A minibinder against ribosome-binding factor A

The starting design is a helical minibinder of 72 residues that lays its second and third helices against bacterial ribosome-binding factor A. The structures and binding effects described here may be plausible, but all are computed and none is measured.

Target sequence: MEPIYIEPDGENNNSSRQDKVSEQLRRIAADFLEMESNKKSLITVTRATVSKDLKGSTIFITVLPENYENSALGFAKRNAGEFRDYVKSKIKLRVLPFFSFEIDKGEKIRQKIDEMKTS

Starting binder sequence: HLTEAEQEAEDARELKELEKLVERLMKKFKNPQVRRILRQHLRAARANPRFAASSRRMLERNEDKLAEIAAQ

Computed backbone of the complex, before any changes:
Amino acid sequence: MEPIYIEPDGENNNSSRQDKVSEQLRRIAADFLEMESNKKSLITVTRATVSKDLKGSTIFITVLPENYENSALGFAKRNAGEFRDYVKSKIKLRVLPFFSFEIDKGEKIRQKIDEMKTS
Amino acid sequence: HLTEAEQEAEDARELKELEKLVERLMKKFKNPQVRRILRQHLRAARANPRFAASSRRMLERNEDKLAEIAAQ
Repeated sequence: MEPIYIEPDGENNNSSRQDKVSEQLRRIAADFLEMESNKKSLITVTRATVSKDLKGSTIFITVLPENYENSALGFAKRNAGEFRDYVKSKIKLRVLPFFSFEIDKGEKIRQKIDEMKTS
Repeated sequence: HLTEAEQEAEDARELKELEKLVERLMKKFKNPQVRRILRQHLRAARANPRFAASSRRMLERNEDKLAEIAAQ
């Protein structure tokens, strides 16, 4: 009998399962946002996180050109229901996490540092 | 089914292909924002080679969009 076999991936494998789910969500989110994005901007999913209990997930993006950031976030948030349906069609999770979309501020800082080093 | 070692080798091959693609695109595009996204993809893939294949496909599929943005 699995002790509390309630959808655990095994306590010893939590980080590996979180990493696998996070990578799948990153890829799925990237495909979704590319299909739905407009011609004038490019939305890149840089990473996804999923909480340890798999109930929450944040999709981090960057937007090119930067002046489209607010528009891109609004688009993603308005289409969160369609995104949830898309995730259902692509991976088999017993319970889907709730999704949030955010600009990847860490990546923006890293880009600024790179510009200081070179150009 | 790829073994873990075979997957790592495939990721390493994809990273080298991504490096070649980014080098070509950096020569083609001088627009600062386009160059930023190119560095972003390369940095991410160097930190985690499992990202390389998706980055390469994404940049290849969107080269025309990059050109349009660079022309602005």

On binder helix 2, Q33 and I37 rest against target L64, Q40 hydrogen bonds to target T62 and Q111, and R36 and R43 pair with acidic side chains. On helix 3, F51 and S54 meet target R26, R61 and N62 engage target E34, and M58 lies against target L42. Farther along, binder K65 contacts the target loop from N38 to S41, and binder I69 sits on target L64 and P65. All mutations are in the binder, and each candidate is built on and compared with the reference, the best design up to that point.

The first candidate, R35P/R39A/R43H/R61Y, is predicted to bind far more weakly and is set aside. It cannot be placed reliably on the target, so its contacts are unknown. In the reference, binder R43 forms salt bridges with target E107 and D114, and R61 with target E34, while R35 and R39 make little or no contact. Losing those charges may matter, as may putting a proline inside helix 2, but the effects cannot be separated.

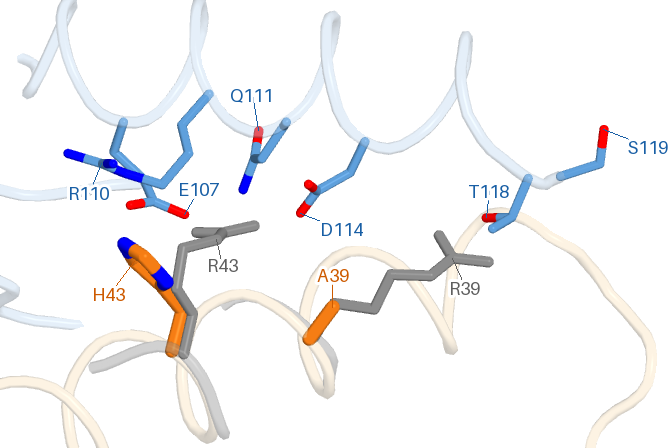
R43H and R39A, overlaid on the earlier pose near target E107, D114 and T118, with old side chains gray, new ones orange and target residues blue. Only one of the repeated predictions is pictured each time, with dashes for its possible hydrogen bonds; a bond that most other predictions lack is treated as absent in the text.

R61N is predicted to bind about as tightly as the reference and is not kept. The shorter, neutral asparagine on helix 3 only grazes target E34, and binder R36 also loses its salt bridge to target E66. The ion pair at position 61 thus seems dispensable in this setting.

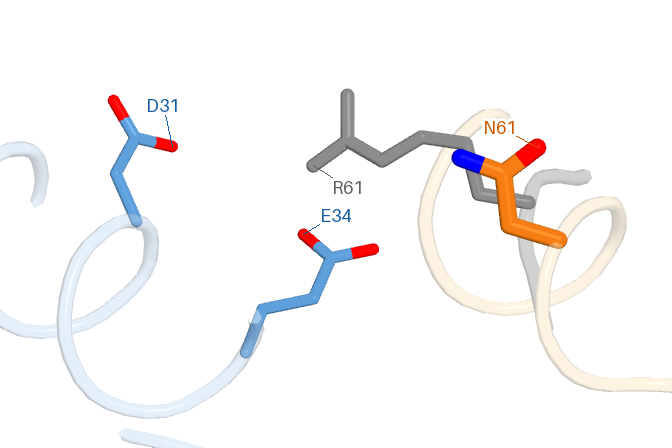
R61N beside target D31 and E34.

With F51R, the design is predicted to bind more tightly, and it becomes the reference. Phenylalanine, early in helix 3, lies against target E23 and R26. Arginine keeps the contact with R26 despite their like charges, forms a salt bridge with E23 and hydrogen bonds to the backbone of target T46. A long side chain with a hydrogen-bonding tip probably suits this polar patch better than an aromatic ring does.

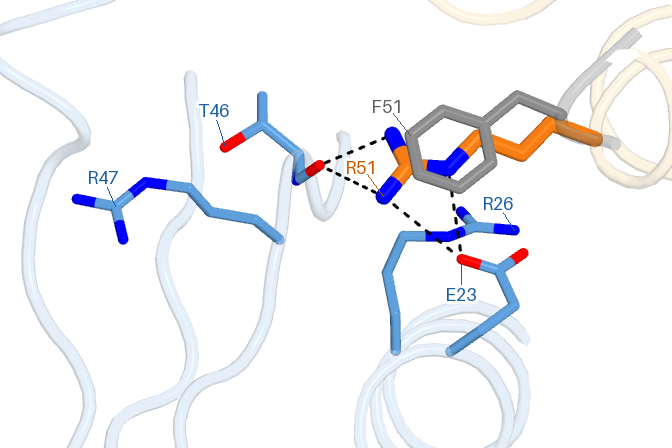
F51R among target E23, R26 and T46.

S54H leaves predicted binding essentially unchanged, and the reference stands. Serine, on helix 3, only brushes target R26 in this reference, whereas histidine reaches target D31 with a hydrogen bond. Meanwhile binder M58 loses contact with target L42, so a gain and a loss may cancel.

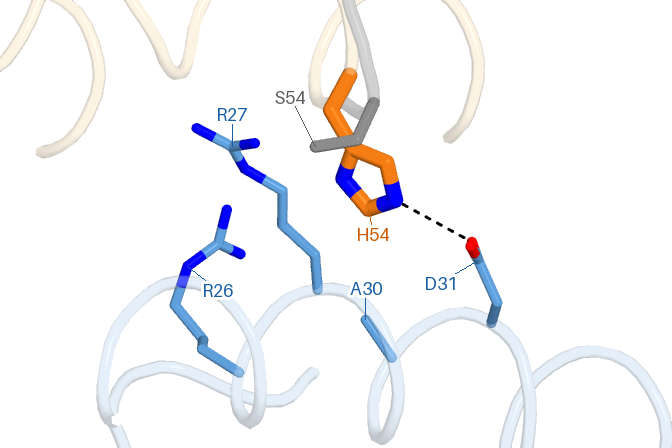
S54H near target R26 and D31.

The candidate Q40I/N48E/R50M/I69V is predicted to bind more weakly and is dropped. Binder I40 still lies against target T62, E107 and Q111, but cannot make the hydrogen bonds of glutamine. In the binder loop, E48 brings a negative charge close to target E23, which M50 scarcely reaches. The smaller V69 keeps contact with target L64 but loses P65. Lost hydrogen bonds, repulsion and reduced packing could each contribute.

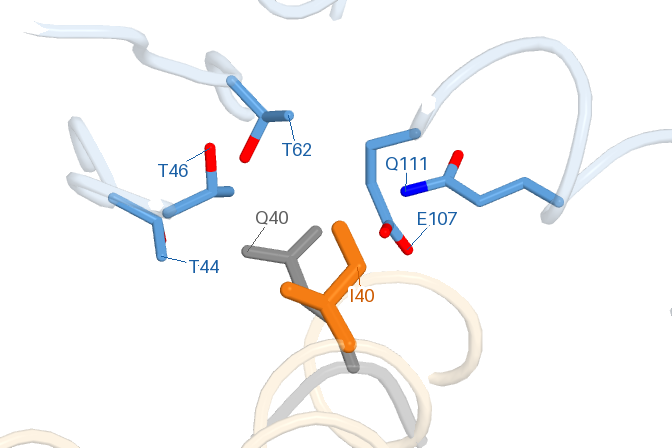
Q40I facing target T62, E107 and Q111.

R51K makes no appreciable difference to predicted binding, so arginine stays. Lysine retains the contact with target R26 and the hydrogen bond to the target T46 backbone, but lacks the salt bridge to target E23. This suggests that the advantage over phenylalanine comes from what the two basic residues share, more than from that particular ion pair.

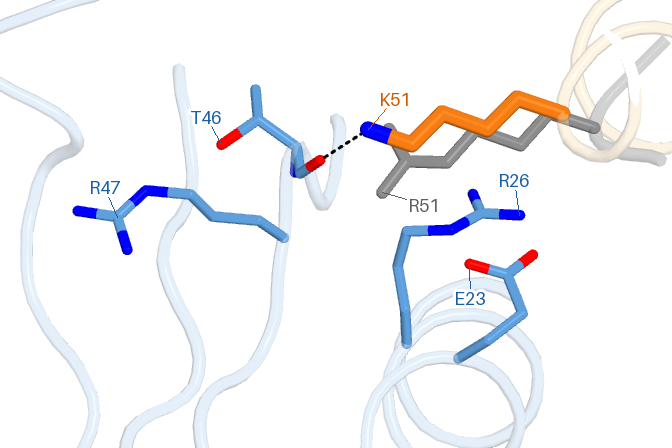
R51K with target E23, R26 and T46.

For Q40E/R61E/L66F/I69L, the prediction is much weaker binding, and the reference is retained. No dependable bound arrangement emerges, leaving only the old contacts as a guide. Binder Q40 lies beside target E107 and binder R61 pairs with target E34, so both new glutamates would face acidic residues. The mutations at 66 and 69 could also disturb the fit around target L42 and L64. Repulsion is a reasonable explanation, though it is not isolated.

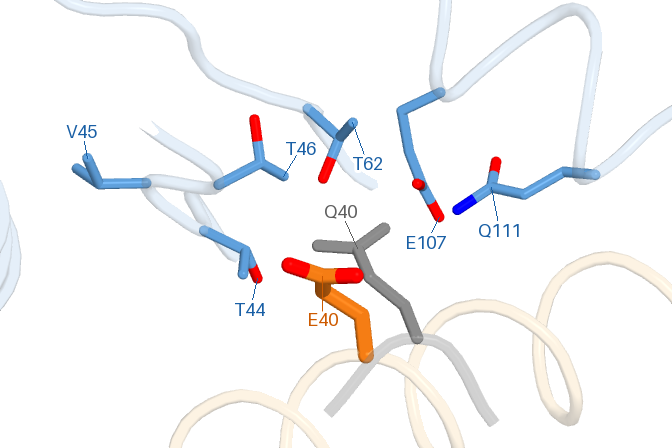
Q40E near target T62, E107 and Q111.

M58Y is predicted to bind more weakly and is not adopted. Like methionine, tyrosine at this helix 3 position covers target L42, and it adds contact with target E34 and a hydrogen bond to the backbone of target I43. On helix 2, binder I37 gains contact with target T44 while Q40 loses its packing against target T62. The local gains do not explain the result; accommodating tyrosine may carry a cost elsewhere.

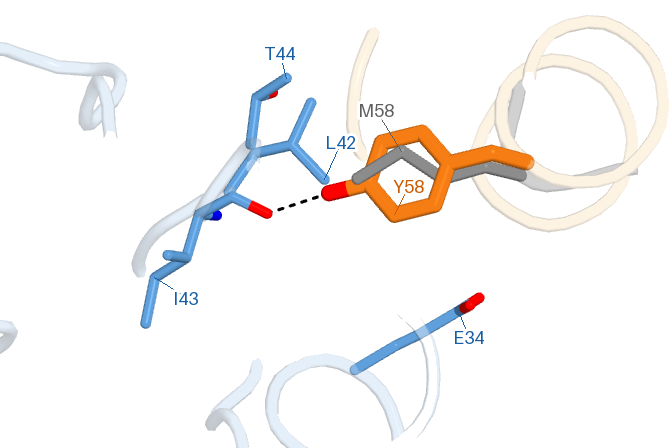
M58Y beside target E34, L42 and I43.

The I37N candidate is predicted to bind more tightly and takes over as the reference, carrying F51R with it. Asparagine preserves the contact that isoleucine makes from helix 2 to target L64, and adds a hydrogen bond to target T44. Elsewhere, binder K65 gains a hydrogen bond to target S37, and binder Q33 slips off target L64. The amide probably fits because this part of the target offers a hydroxyl group next to its hydrophobic surface.

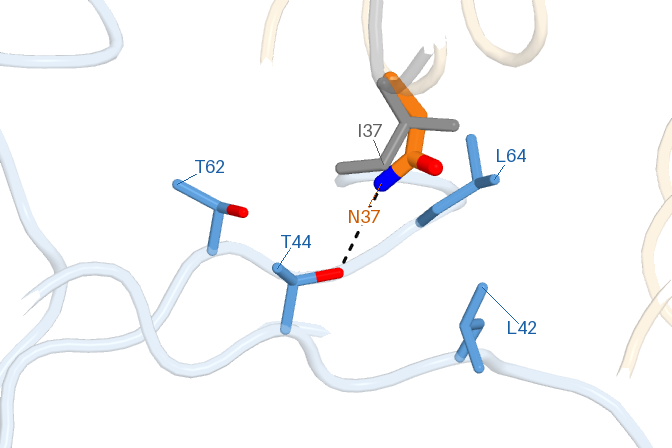
I37N near target T44 and L64.

With Q33L, the design is predicted to bind more weakly, so glutamine remains. That glutamine, on helix 2, rests on target P65 and hydrogen bonds to the backbone of target E66. Leucine does neither and only skims target L64. Binder R51 and L66 gain contact with target E23 and L42, respectively, while binder R43 loses its packing against target R110. The likeliest cost is the lost hold on the target loop.

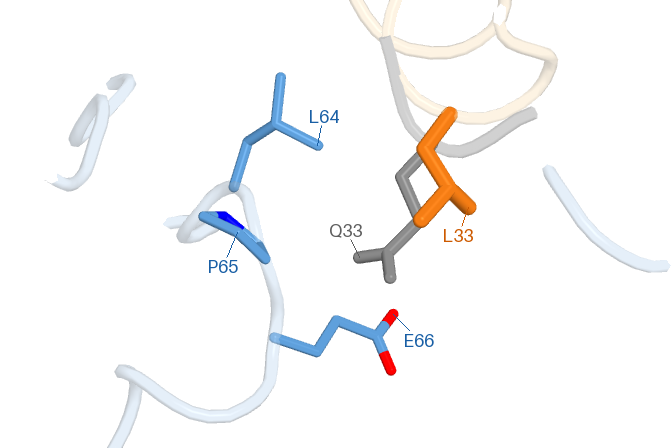
Q33L beside target L64, P65 and E66.

M58F is predicted to bind much as the reference does and does not replace it. Phenylalanine keeps the contact with target L42 and extends to target E34. Among several shifts elsewhere, binder L66 settles against target L42 and binder K65 loses its bond to target S37. A ring is evidently tolerated here, which points to the hydroxyl as the trouble with tyrosine, although the two candidates come from different references.

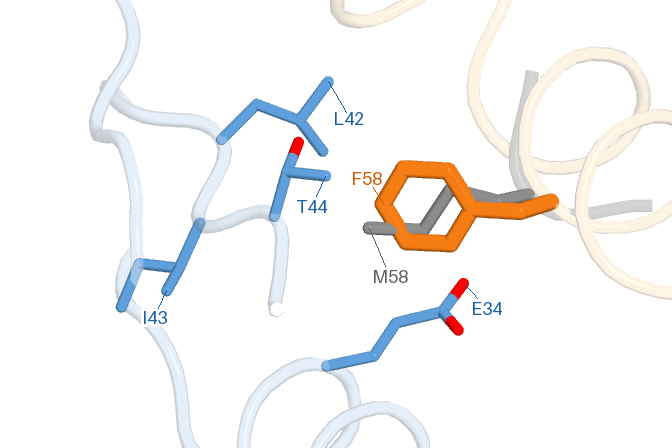
M58F beside target E34 and L42.

The combination T3S/Q33E/S54H/M58F is predicted to bind more tightly, and all four mutations pass into the reference. Position 3, on helix 1, has no lasting target contact with either residue. Binder E33 keeps the interactions of glutamine with target P65 and the E66 backbone, despite the nearby E66 charge. Binder H54 hydrogen bonds to target D31, replacing the bond that serine makes to target R26 in the preceding reference. Binder F58 spans target E34 and L42, and L66 joins it on L42. Since S54H and M58F each make little difference alone, the gain may arise from their combination or from the other mutations, and none can be singled out.

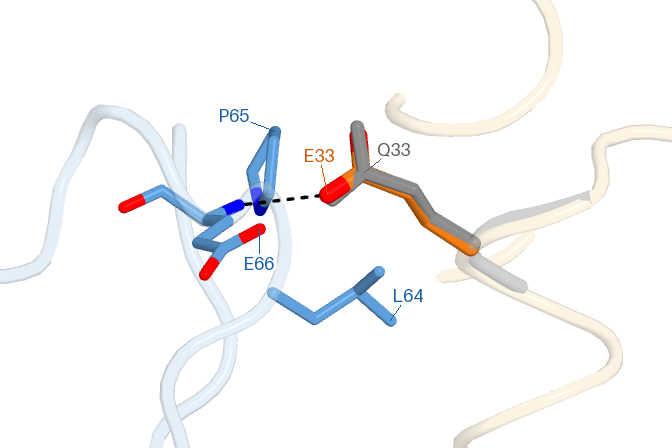
Q33E beside target P65 and E66.

N62I is predicted to bind far more weakly and is discarded. Both side chains touch target L42 from helix 3, but only asparagine hydrogen bonds to target E34. Other losses follow: binder V34 leaves target L64, binder K65 loses its bond to target S37, and binder I69 leaves target S41. The asparagine may position this whole region, a job for which nonpolar, beta-branched isoleucine is poorly suited.

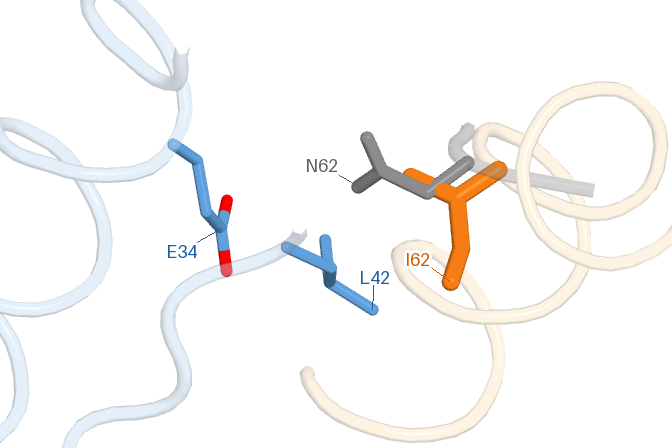
N62I with target E34 and L42.

Predicted binding is about the same with R43K, and arginine is kept. Where arginine on helix 2 pairs with target E107 and D114, lysine pairs with D114 alone, while binder R39 picks up a salt bridge to target E115. This acidic stretch seems to accept more than one arrangement of positive charges.

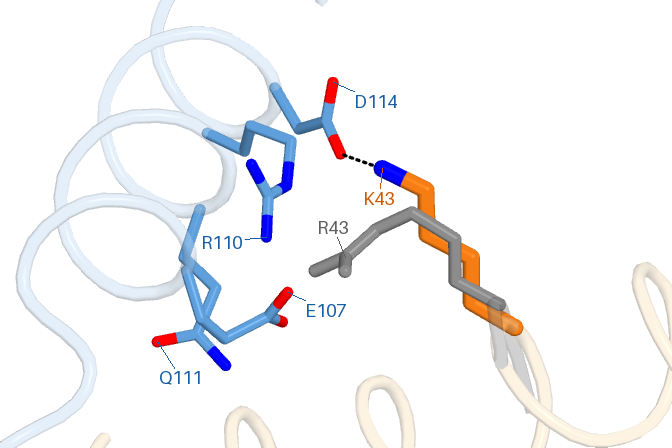
R43K near target E107, R110 and D114.

The candidate R36Q/R43A/R51S/R61Q is predicted to bind much more weakly and is not carried forward. Binder Q36 still touches target Q111 but has no salt bridge to target E115, and A43 gives up target E107 and D114. Binder S51 hardly reaches target E23 and R26 and loses the bond to the T46 backbone, while Q61 makes only glancing contact with target E34. Binder V34 also loses target L64, and Q40 its hydrogen bond to target Q111. Although some ion pairs can be spared singly, these long, basic side chains appear important as a group.

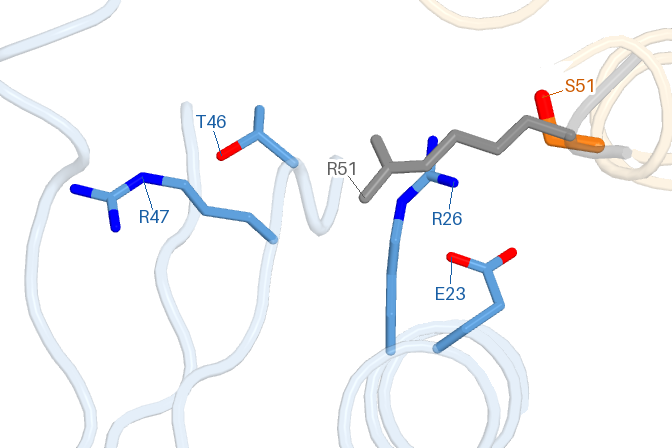
R51S near target E23, R26 and T46.

K65R is predicted to bind about equally well, leaving the reference in place. Late in helix 3, arginine reproduces the hydrogen bonds of lysine to target S37 and the backbones of N38 and S41. It still lies along target K39 and L42, though its packing against S41 is lost. Either long hydrogen-bond donor seems able to serve this loop.

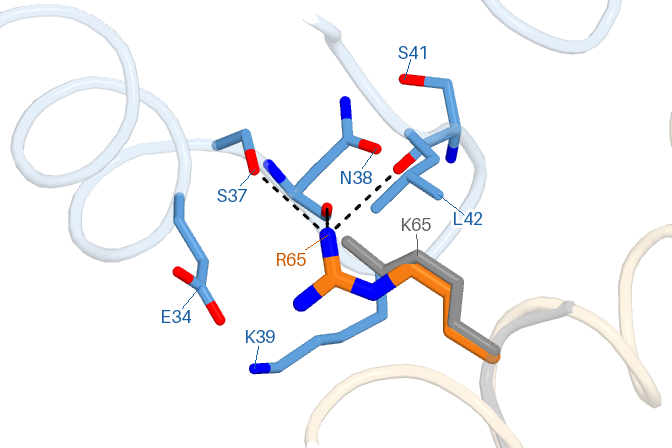
K65R beside target S37, N38, K39, S41 and L42.

The best design overall carries T3S/Q33E/I37N/F51R/S54H/M58F. It is predicted to bind far more tightly than the starting design, and its interface is modelled with confidence.

Final binder sequence: HLSEAEQEAEDARELKELEKLVERLMKKFKNPEVRRNLRQHLRAARANPRRAAHSRRFLERNEDKLAEIAAQ

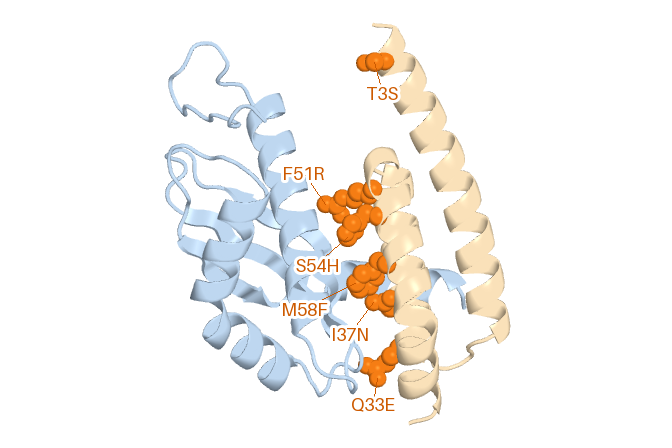
The whole final complex, with the target pale blue, the binder pale orange and side chains that differ from the start as orange spheres.

The predictions favor a binder that covers target L42, L64 and P65 with nonpolar side chains, here V34, F58, L66 and I69, and sets hydrogen-bonding groups among them. Single mutations give the clearest support to asparagine at binder position 62 facing target E34, asparagine at 37 facing target T44, and arginine or lysine at 51 reaching the target T46 backbone. Binder position 33 appears to need a polar side chain that bonds to the target E66 backbone, and position 65 works with either long basic residue against the target loop from S37 to S41. Glutamine at 40 and histidine at 54 suit their polar partners, though neither shows a benefit in isolation.

The predictions also favor keeping positive charge across binder positions 36, 43, 51 and 61, opposite the target's acidic residues, with some freedom in the individual pairings. They disfavor nonpolar replacements for the hydrogen-bonding residues at 33, 37, 51 and 62, tyrosine at 58, and the removal of several basic residues together. On the less direct evidence of combined mutations, glutamate at 40 or 61 and proline within helix 2 are also best avoided.